Engineer: The target is an HTH LytTR-type domain-containing protein from Gammaproteobacteria. Its site is a patch of strands and adjoining loops, and the binder is a 94-residue helical minibinder.

Target sequence: MINEHGLLAIKTEPGKITLIENPSVILLRAAGNYVELFFDDGRLLHRATLQSMLGKMPEYFVQVHRSYVVNLKHLKHIQSELGRYTECIMSDGQQIPIGPQFRSLLMMRLGLQSED

Starting binder: SPPLTAEELMEALRKKLGLSPEEMRKLRRLMRRYLRKRRARRAAAAGDEAAREAAREAGDAVMFYLYRIALRKSGGNTDPLEPYISFFDGVEEQ

Computed backbone of the complex, before any changes:
Amino acid sequence: MINEHGLLAIKTEPGKITLIENPSVILLRAAGNYVELFFDDGRLLHRATLQSMLGKMPEYFVQVHRSYVVNLKHLKHIQSELGRYTECIMSDGQQIPIGPQFRSLLMMRLGLQSED
Amino acid sequence: SPPLTAEELMEALRKKLGLSPEEMRKLRRLMRRYLRKRRARRAAAAGDEAAREAAREAGDAVMFYLYRIALRKSGGNTDPLEPYISFFDGVEEQ
Repeated sequence: MINEHGLLAIKTEPGKITLIENPSVILLRAAGNYVELFFDDGRLLHRATLQSMLGKMPEYFVQVHRSYVVNLKHLKHIQSELGRYTECIMSDGQQIPIGPQFRSLLMMRLGLQSED
Repeated sequence: SPPLTAEELMEALRKKLGLSPEEMRKLRRLMRRYLRKRRARRAAAAGDEAAREAAREAGDAVMFYLYRIALRKSGGNTDPLEPYISFFDGVEEQ
């Protein structure tokens, strides 16, 4: 039950490793050389890149913007504007922008293929 | 834009986050440690990984502390920290 099957181990203070259940993470936000992990009841800061986090997290985490990775298990809606999907609406109400270069990957992961 | 000095950064954060005297004392302690490690890194050979890691850890300690304060004081809004994160980036490029 540790590290390979649903736990994420991250360093959050000098000398402290925090164990996190992957499904509990709503989204990640890049902040310089750090990534913020968002939960229903808080946030944690970790020195990492979004790409390094994606490499060790389950496939249901998808990058939707240069600065954001979302957990598809917490994705409630995708907003459309002028025929293009522009925002993810998360289970906690946050609105996360979809970058143009990430739109096709997100649609594929959701089983959607938009031609318009 | 020109980088802030450590003193300017701490004063800006004091104002933006409303830091107490106790919080400022700890921030100054952590910042002094970081600046010491960064000076040692600048004096070390470019390949000295121990010096690089020491400076990195000291900078992380400052950032982790500020992040906890921002979460507690601002109802989870850490956006006030965004302009200052790059203050600690220089360690990685030396």

How do they meet?

Analyst: All structures and binding effects here are computed, not measured. Binder helices 3 and 4 lie against a surface where the target's A31, Y34 and L45 sit among charged residues, including R29, E36, R43 and R47. Each variant is compared with its parent, the best design so far.

Engineer: Tell me if E8Q compromises binding.

Analyst: No, predicted binding is intact. Neither side chain makes steady target contact from this helix 1 position. The parent stays.

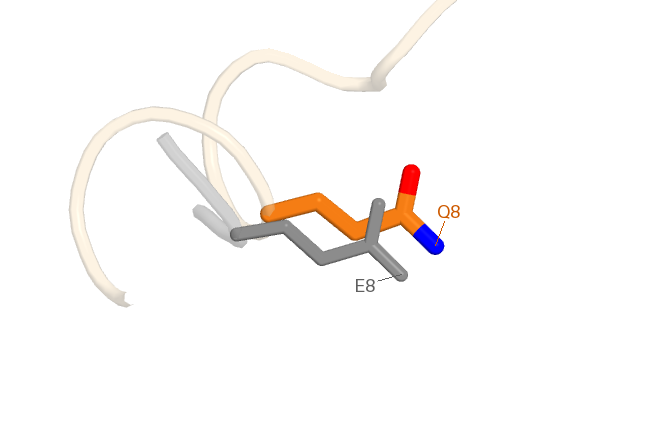
E8Q, with the old side chain gray and the new one orange; target residues, blue in close-ups, are too distant to appear. The close-ups each come from a single predicted structure, whose polar contacts are dashed; the text goes by what most predictions agree on, which may be fewer bonds.

Engineer: After D60Y, does binding go down?

Analyst: Yes, predicted binding falls sharply. D60, on helix 3, hydrogen-bonds to the target's Y34 and forms a salt bridge with its R47. Tyrosine removes the charge and adds bulk, either of which could hurt, but the variant has no reliable pose to inspect.

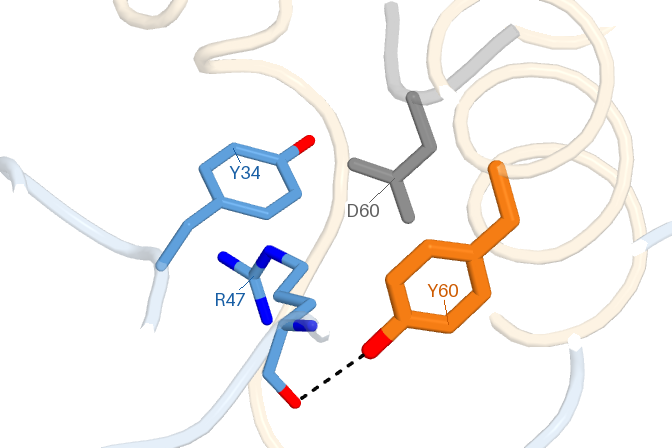
D60Y beside target residues Y34 and R47.

Engineer: Should I expect F64V with Y67I to boost binding?

Analyst: No, expect a large decline. On helix 3, F64 rests against the target's T12, E13, Y34 and L45, while Y67 covers target residues R43 to L45 and hydrogen-bonds to E36. The variant cannot be placed with confidence. Smaller, branched side chains may fit poorly, though neither mutation can be blamed alone.

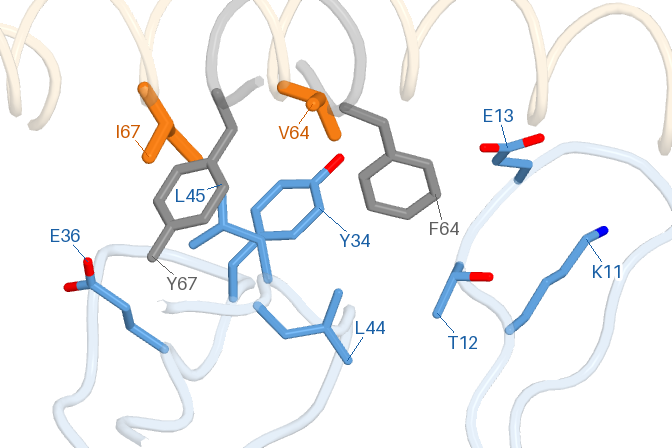
F64V and Y67I with target residues including T12, E13, Y34, E36 and L45.

Engineer: Weaker or stronger: the binder with S20T?

Analyst: Neither, by prediction. This loop position has no lasting target contact as serine or threonine, and the mutation is not kept.

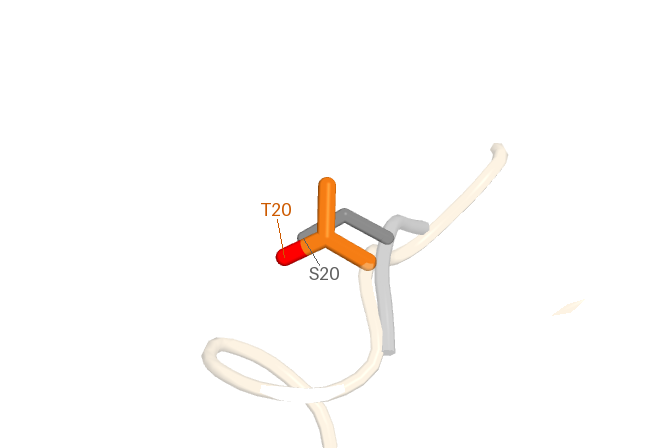
S20T, with no target residue near enough to draw.

Engineer: Describe the predicted binding consequence of Y67N or two.

Analyst: Steep decline. No dependable pose emerges. Asparagine is probably too short to replace both the ring's packing and its hydroxyl's bond to the target's E36. The starting design remains the parent.

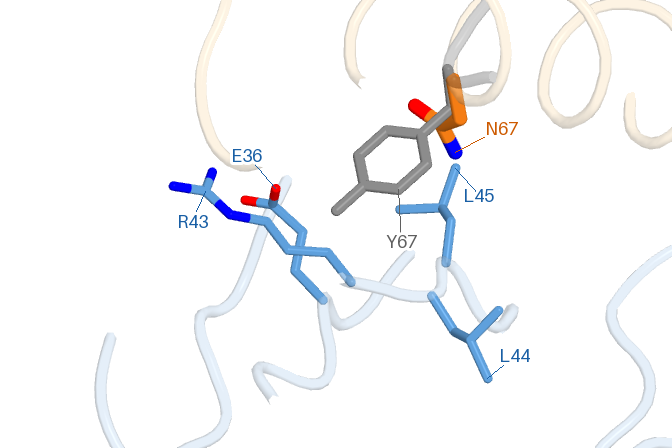
Y67N laid onto the earlier design's pose, with target residues E36, R43, L44 and L45.

Engineer: Tell me if E22K with G59E compromises binding.

Analyst: It doesn't; predicted binding strengthens, and this becomes the parent. Position 22, on helix 2, makes no steady contact either way. On helix 3, G59 only grazes the target's Y34, whereas E59 forms a salt bridge with its R47. Binder D79 also gains a bridge to target R43. The added charge pairing is a plausible cause, but the two mutations are not tested separately.

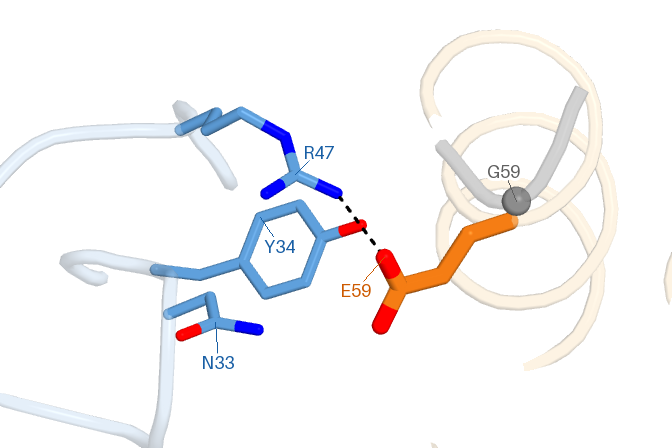
G59E with target residues N33, Y34 and R47.

Engineer: After R56N with E59Q, does binding go down?

Analyst: No, it is predicted to stay level, so the parent stands. On helix 3, N56 keeps arginine's packing against the target's R47 and adds a backbone hydrogen bond, while Q59 trades the salt bridge to R47 for a hydrogen bond. A gain and a loss may cancel.

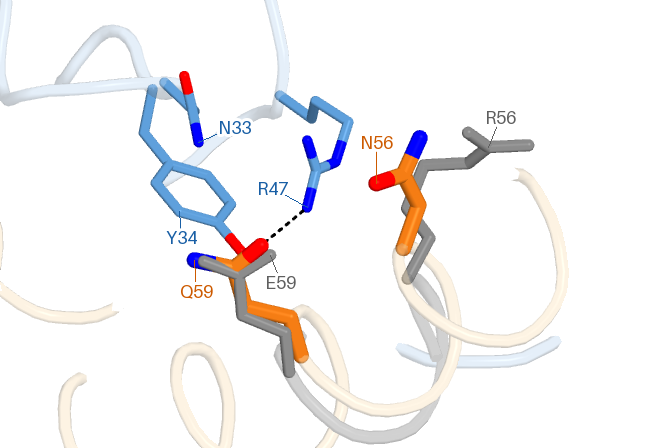
R56N and E59Q with target residues N33, Y34 and R47.

Engineer: Should I expect F64N with G76Q to boost binding?

Analyst: No, expect no real change. F64 lies against the target's T12, E13, P14 and L45, while N64 merely brushes T12 and L45. Binder loop position 76 loses its backbone bond to target R43. New salt bridges from binder E53 and E57 to target K11 may compensate. Neither mutation is kept.

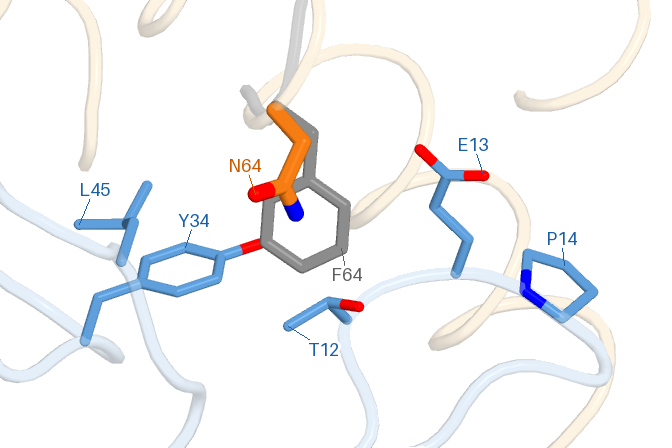
F64N with target residues T12, E13, P14, Y34 and L45.

Engineer: Weaker or stronger: the binder with Y67Q and I85Y?

Analyst: Neither, as modelled, and the parent stays. Q67 retains contact with the target's L45 but loses tyrosine's other partners. On helix 4, Y85 touches target A31 as isoleucine does. Binder E59 gains packing against target N33 and Y34, but the contacts don't fully explain why losing Y67 is tolerated here.

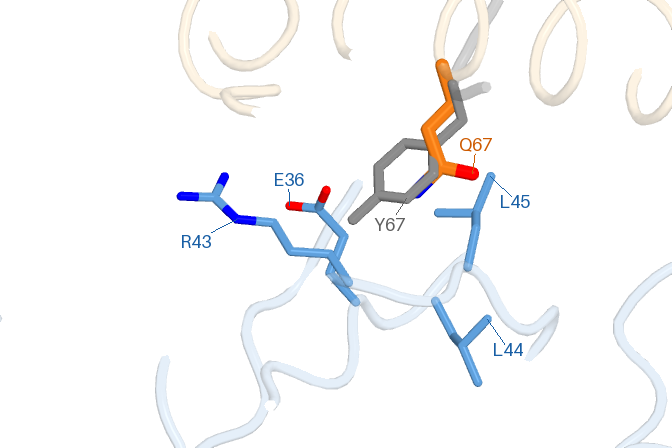
Y67Q with target residues E36, R43, L44 and L45.

Engineer: Describe the predicted binding consequence of E59R with I85H.

Analyst: Decline. R59 hydrogen-bonds to the target's Y34 but puts a positive charge beside its R47, where the parent has a salt bridge. H85 still touches target A31. Repulsion is a likely reason, though the histidine may contribute.

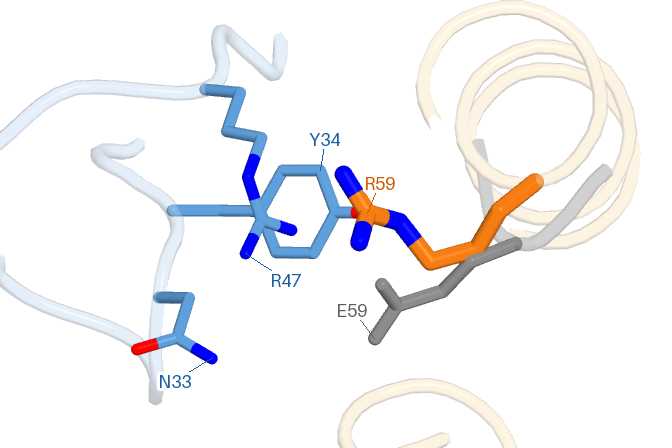
E59R with target residues N33, Y34 and R47.

Engineer: Tell me if E82H compromises binding.

Analyst: It doesn't; predicted binding strengthens greatly, making this the parent. E82, on helix 4, has no steady target partner. Histidine settles against the target's R29 and A31 and hydrogen-bonds to the backbone of A30. Its ring seems to suit this strand by offering a flat surface and a polar nitrogen together.

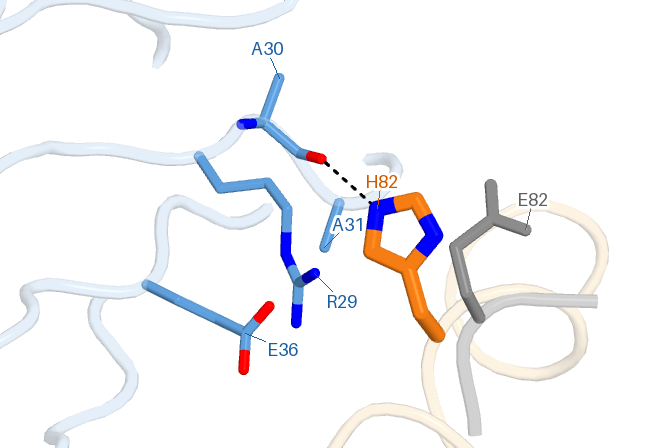
E82H with target residues R29, A30, A31 and E36.

Engineer: After F64W, does binding go down?

Analyst: No, computed binding holds level. The larger ring reaches the target's K11 and bonds to its T12 backbone, but gives up L45. That looks like an even trade, and the parent keeps F64.

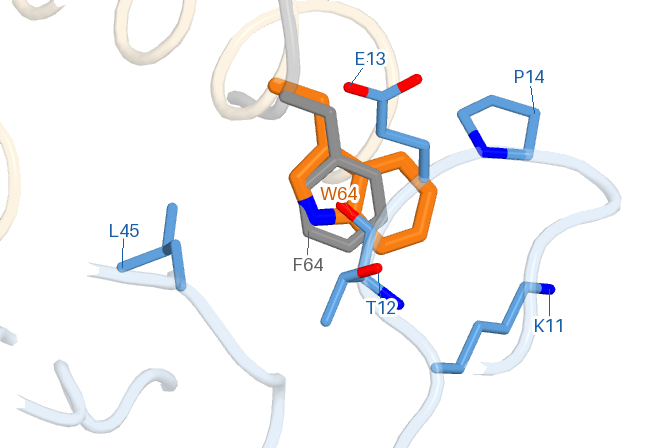
F64W with target residues K11, T12, E13, P14 and L45.

Engineer: Should I expect L4M with I85S to boost binding?

Analyst: No, expect a large drop. Loop position 4 has no steady contact in either form. S85 replaces packing against the target's A31 with hydrogen bonds to the A31 and G32 backbone, while binder E59 loses its hold on target N33 and Y34. Lost bulk at 85 is the likelier cause, though it is not isolated.

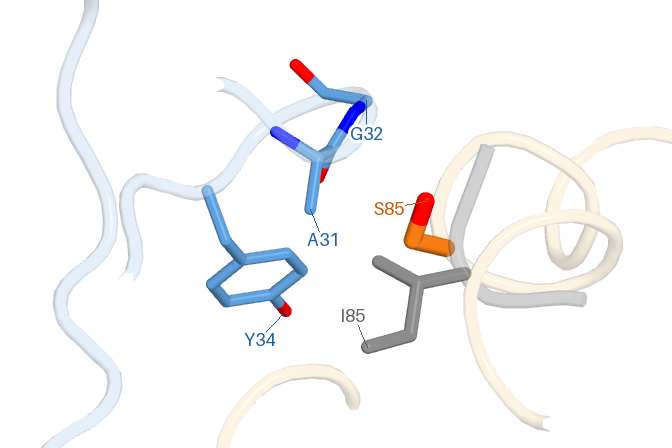
I85S with target residues A31, G32 and Y34.

Engineer: Weaker or stronger: the binder with D79Y?

Analyst: Much weaker, by prediction. D79, on helix 4, forms salt bridges with both R29 and R43 of the target, whereas tyrosine finds no steady contact. Those arginines appear to favor a negative partner.

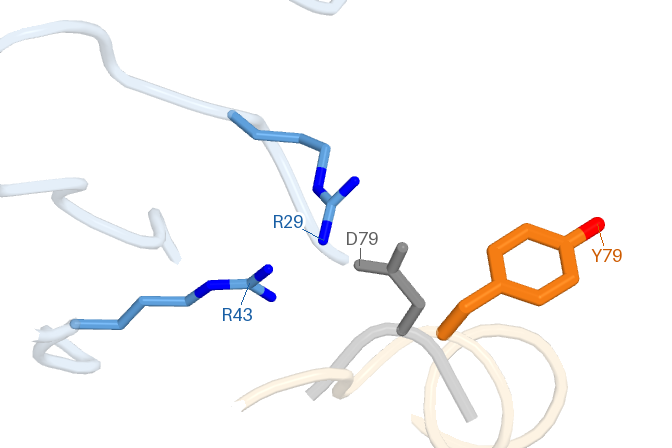
D79Y with target residues R29 and R43.

Engineer: Sum up the predicted effect of Y67S on binding.

Analyst: Large decline. Serine keeps contact with the target's L45 but loses the bond to E36 and the packing against E36, R43 and L44. Like asparagine, it is probably too short to span this patch.

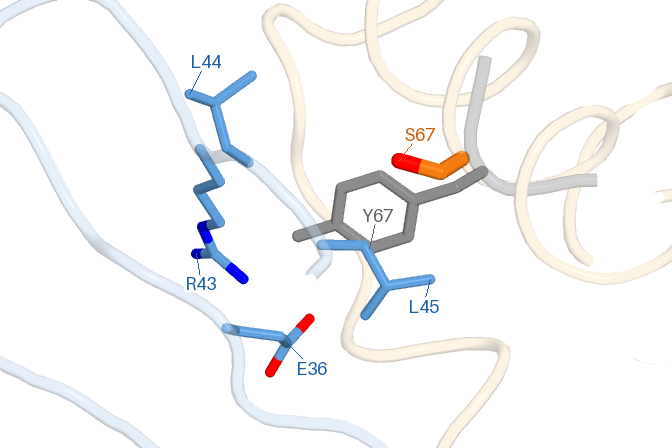
Y67S with target residues E36, R43, L44 and L45.

Engineer: Tell me if R56N alone compromises binding.

Analyst: It doesn't; predicted binding improves, and this becomes the parent. Arginine only leans against the target's R47, while asparagine adds backbone and side-chain hydrogen bonds and removes a positive charge. This fits the idea that E59Q masks a benefit in the earlier pair, although the parents differ.

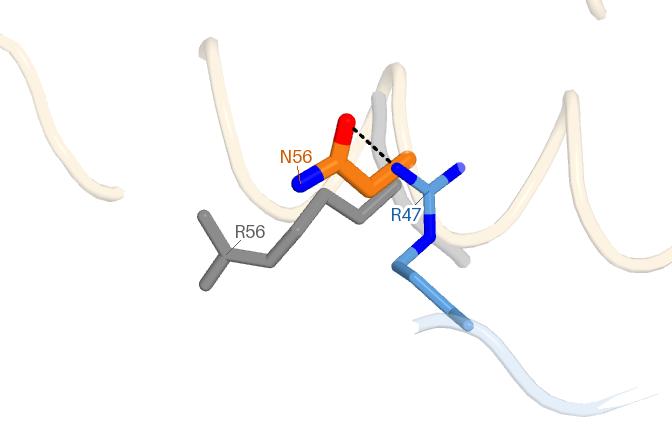
R56N with target residue R47.

Engineer: After Q94D, does binding go down?

Analyst: Yes, predicted binding goes down, so Q94 stays. The binder's terminal residue makes no steady target contact in either form, and the contacts don't explain the loss.

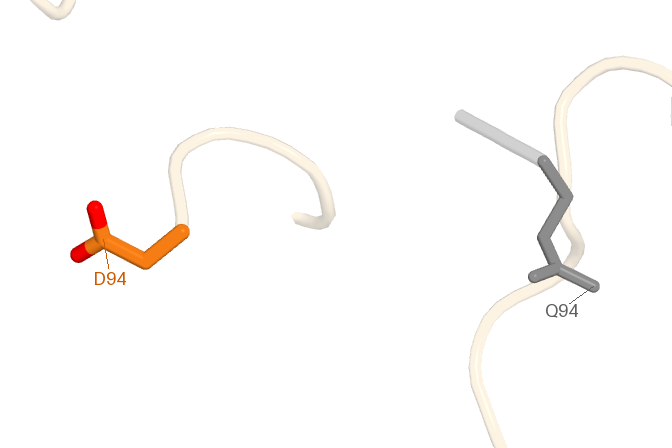
Q94D, with the old binder laid onto the new pose and no target residue near enough to draw.

Engineer: Which design is best overall?

Analyst: The one carrying E22K, R56N, G59E and E82H. It is predicted to bind far better than the start, with a confidently modelled interface.

Final binder: SPPLTAEELMEALRKKLGLSPKEMRKLRRLMRRYLRKRRARRAAAAGDEAAREAANEAEDAVMFYLYRIALRKSGGNTDPLHPYISFFDGVEEQ

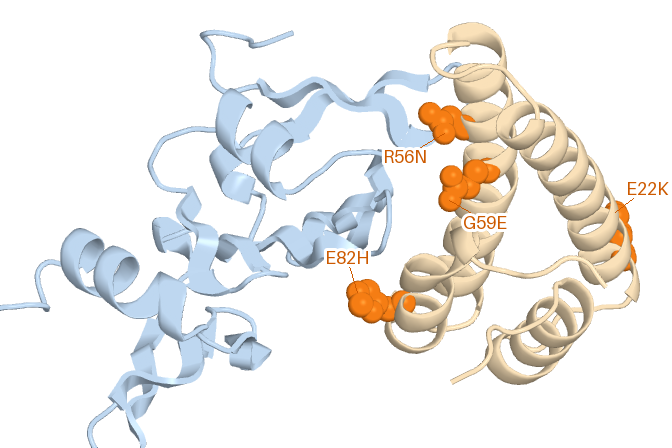
The final complex, with the target pale blue, the binder pale orange and side chains that differ from the start as orange spheres.

Engineer: What does this target want from a binder?

Analyst: The predictions favor acidic and polar partners for its arginines: binder N56, E59 and D60 around target R47, and binder D79 between target R29 and R43. They also favor histidine at 82 against the target's R29 to A31, and tyrosine at 67 spanning its E36 and R43 to L45. Binder position 85 seems to prefer a sizeable side chain against target A31, while 64 is more forgiving.

They argue against tyrosine in place of the acids at 60 or 79, and against short polar residues at 67, where the longer glutamine is tolerated alongside I85Y. Less certainly, since the evidence comes from paired mutations, they discourage a positive charge at 59 and serine at 85.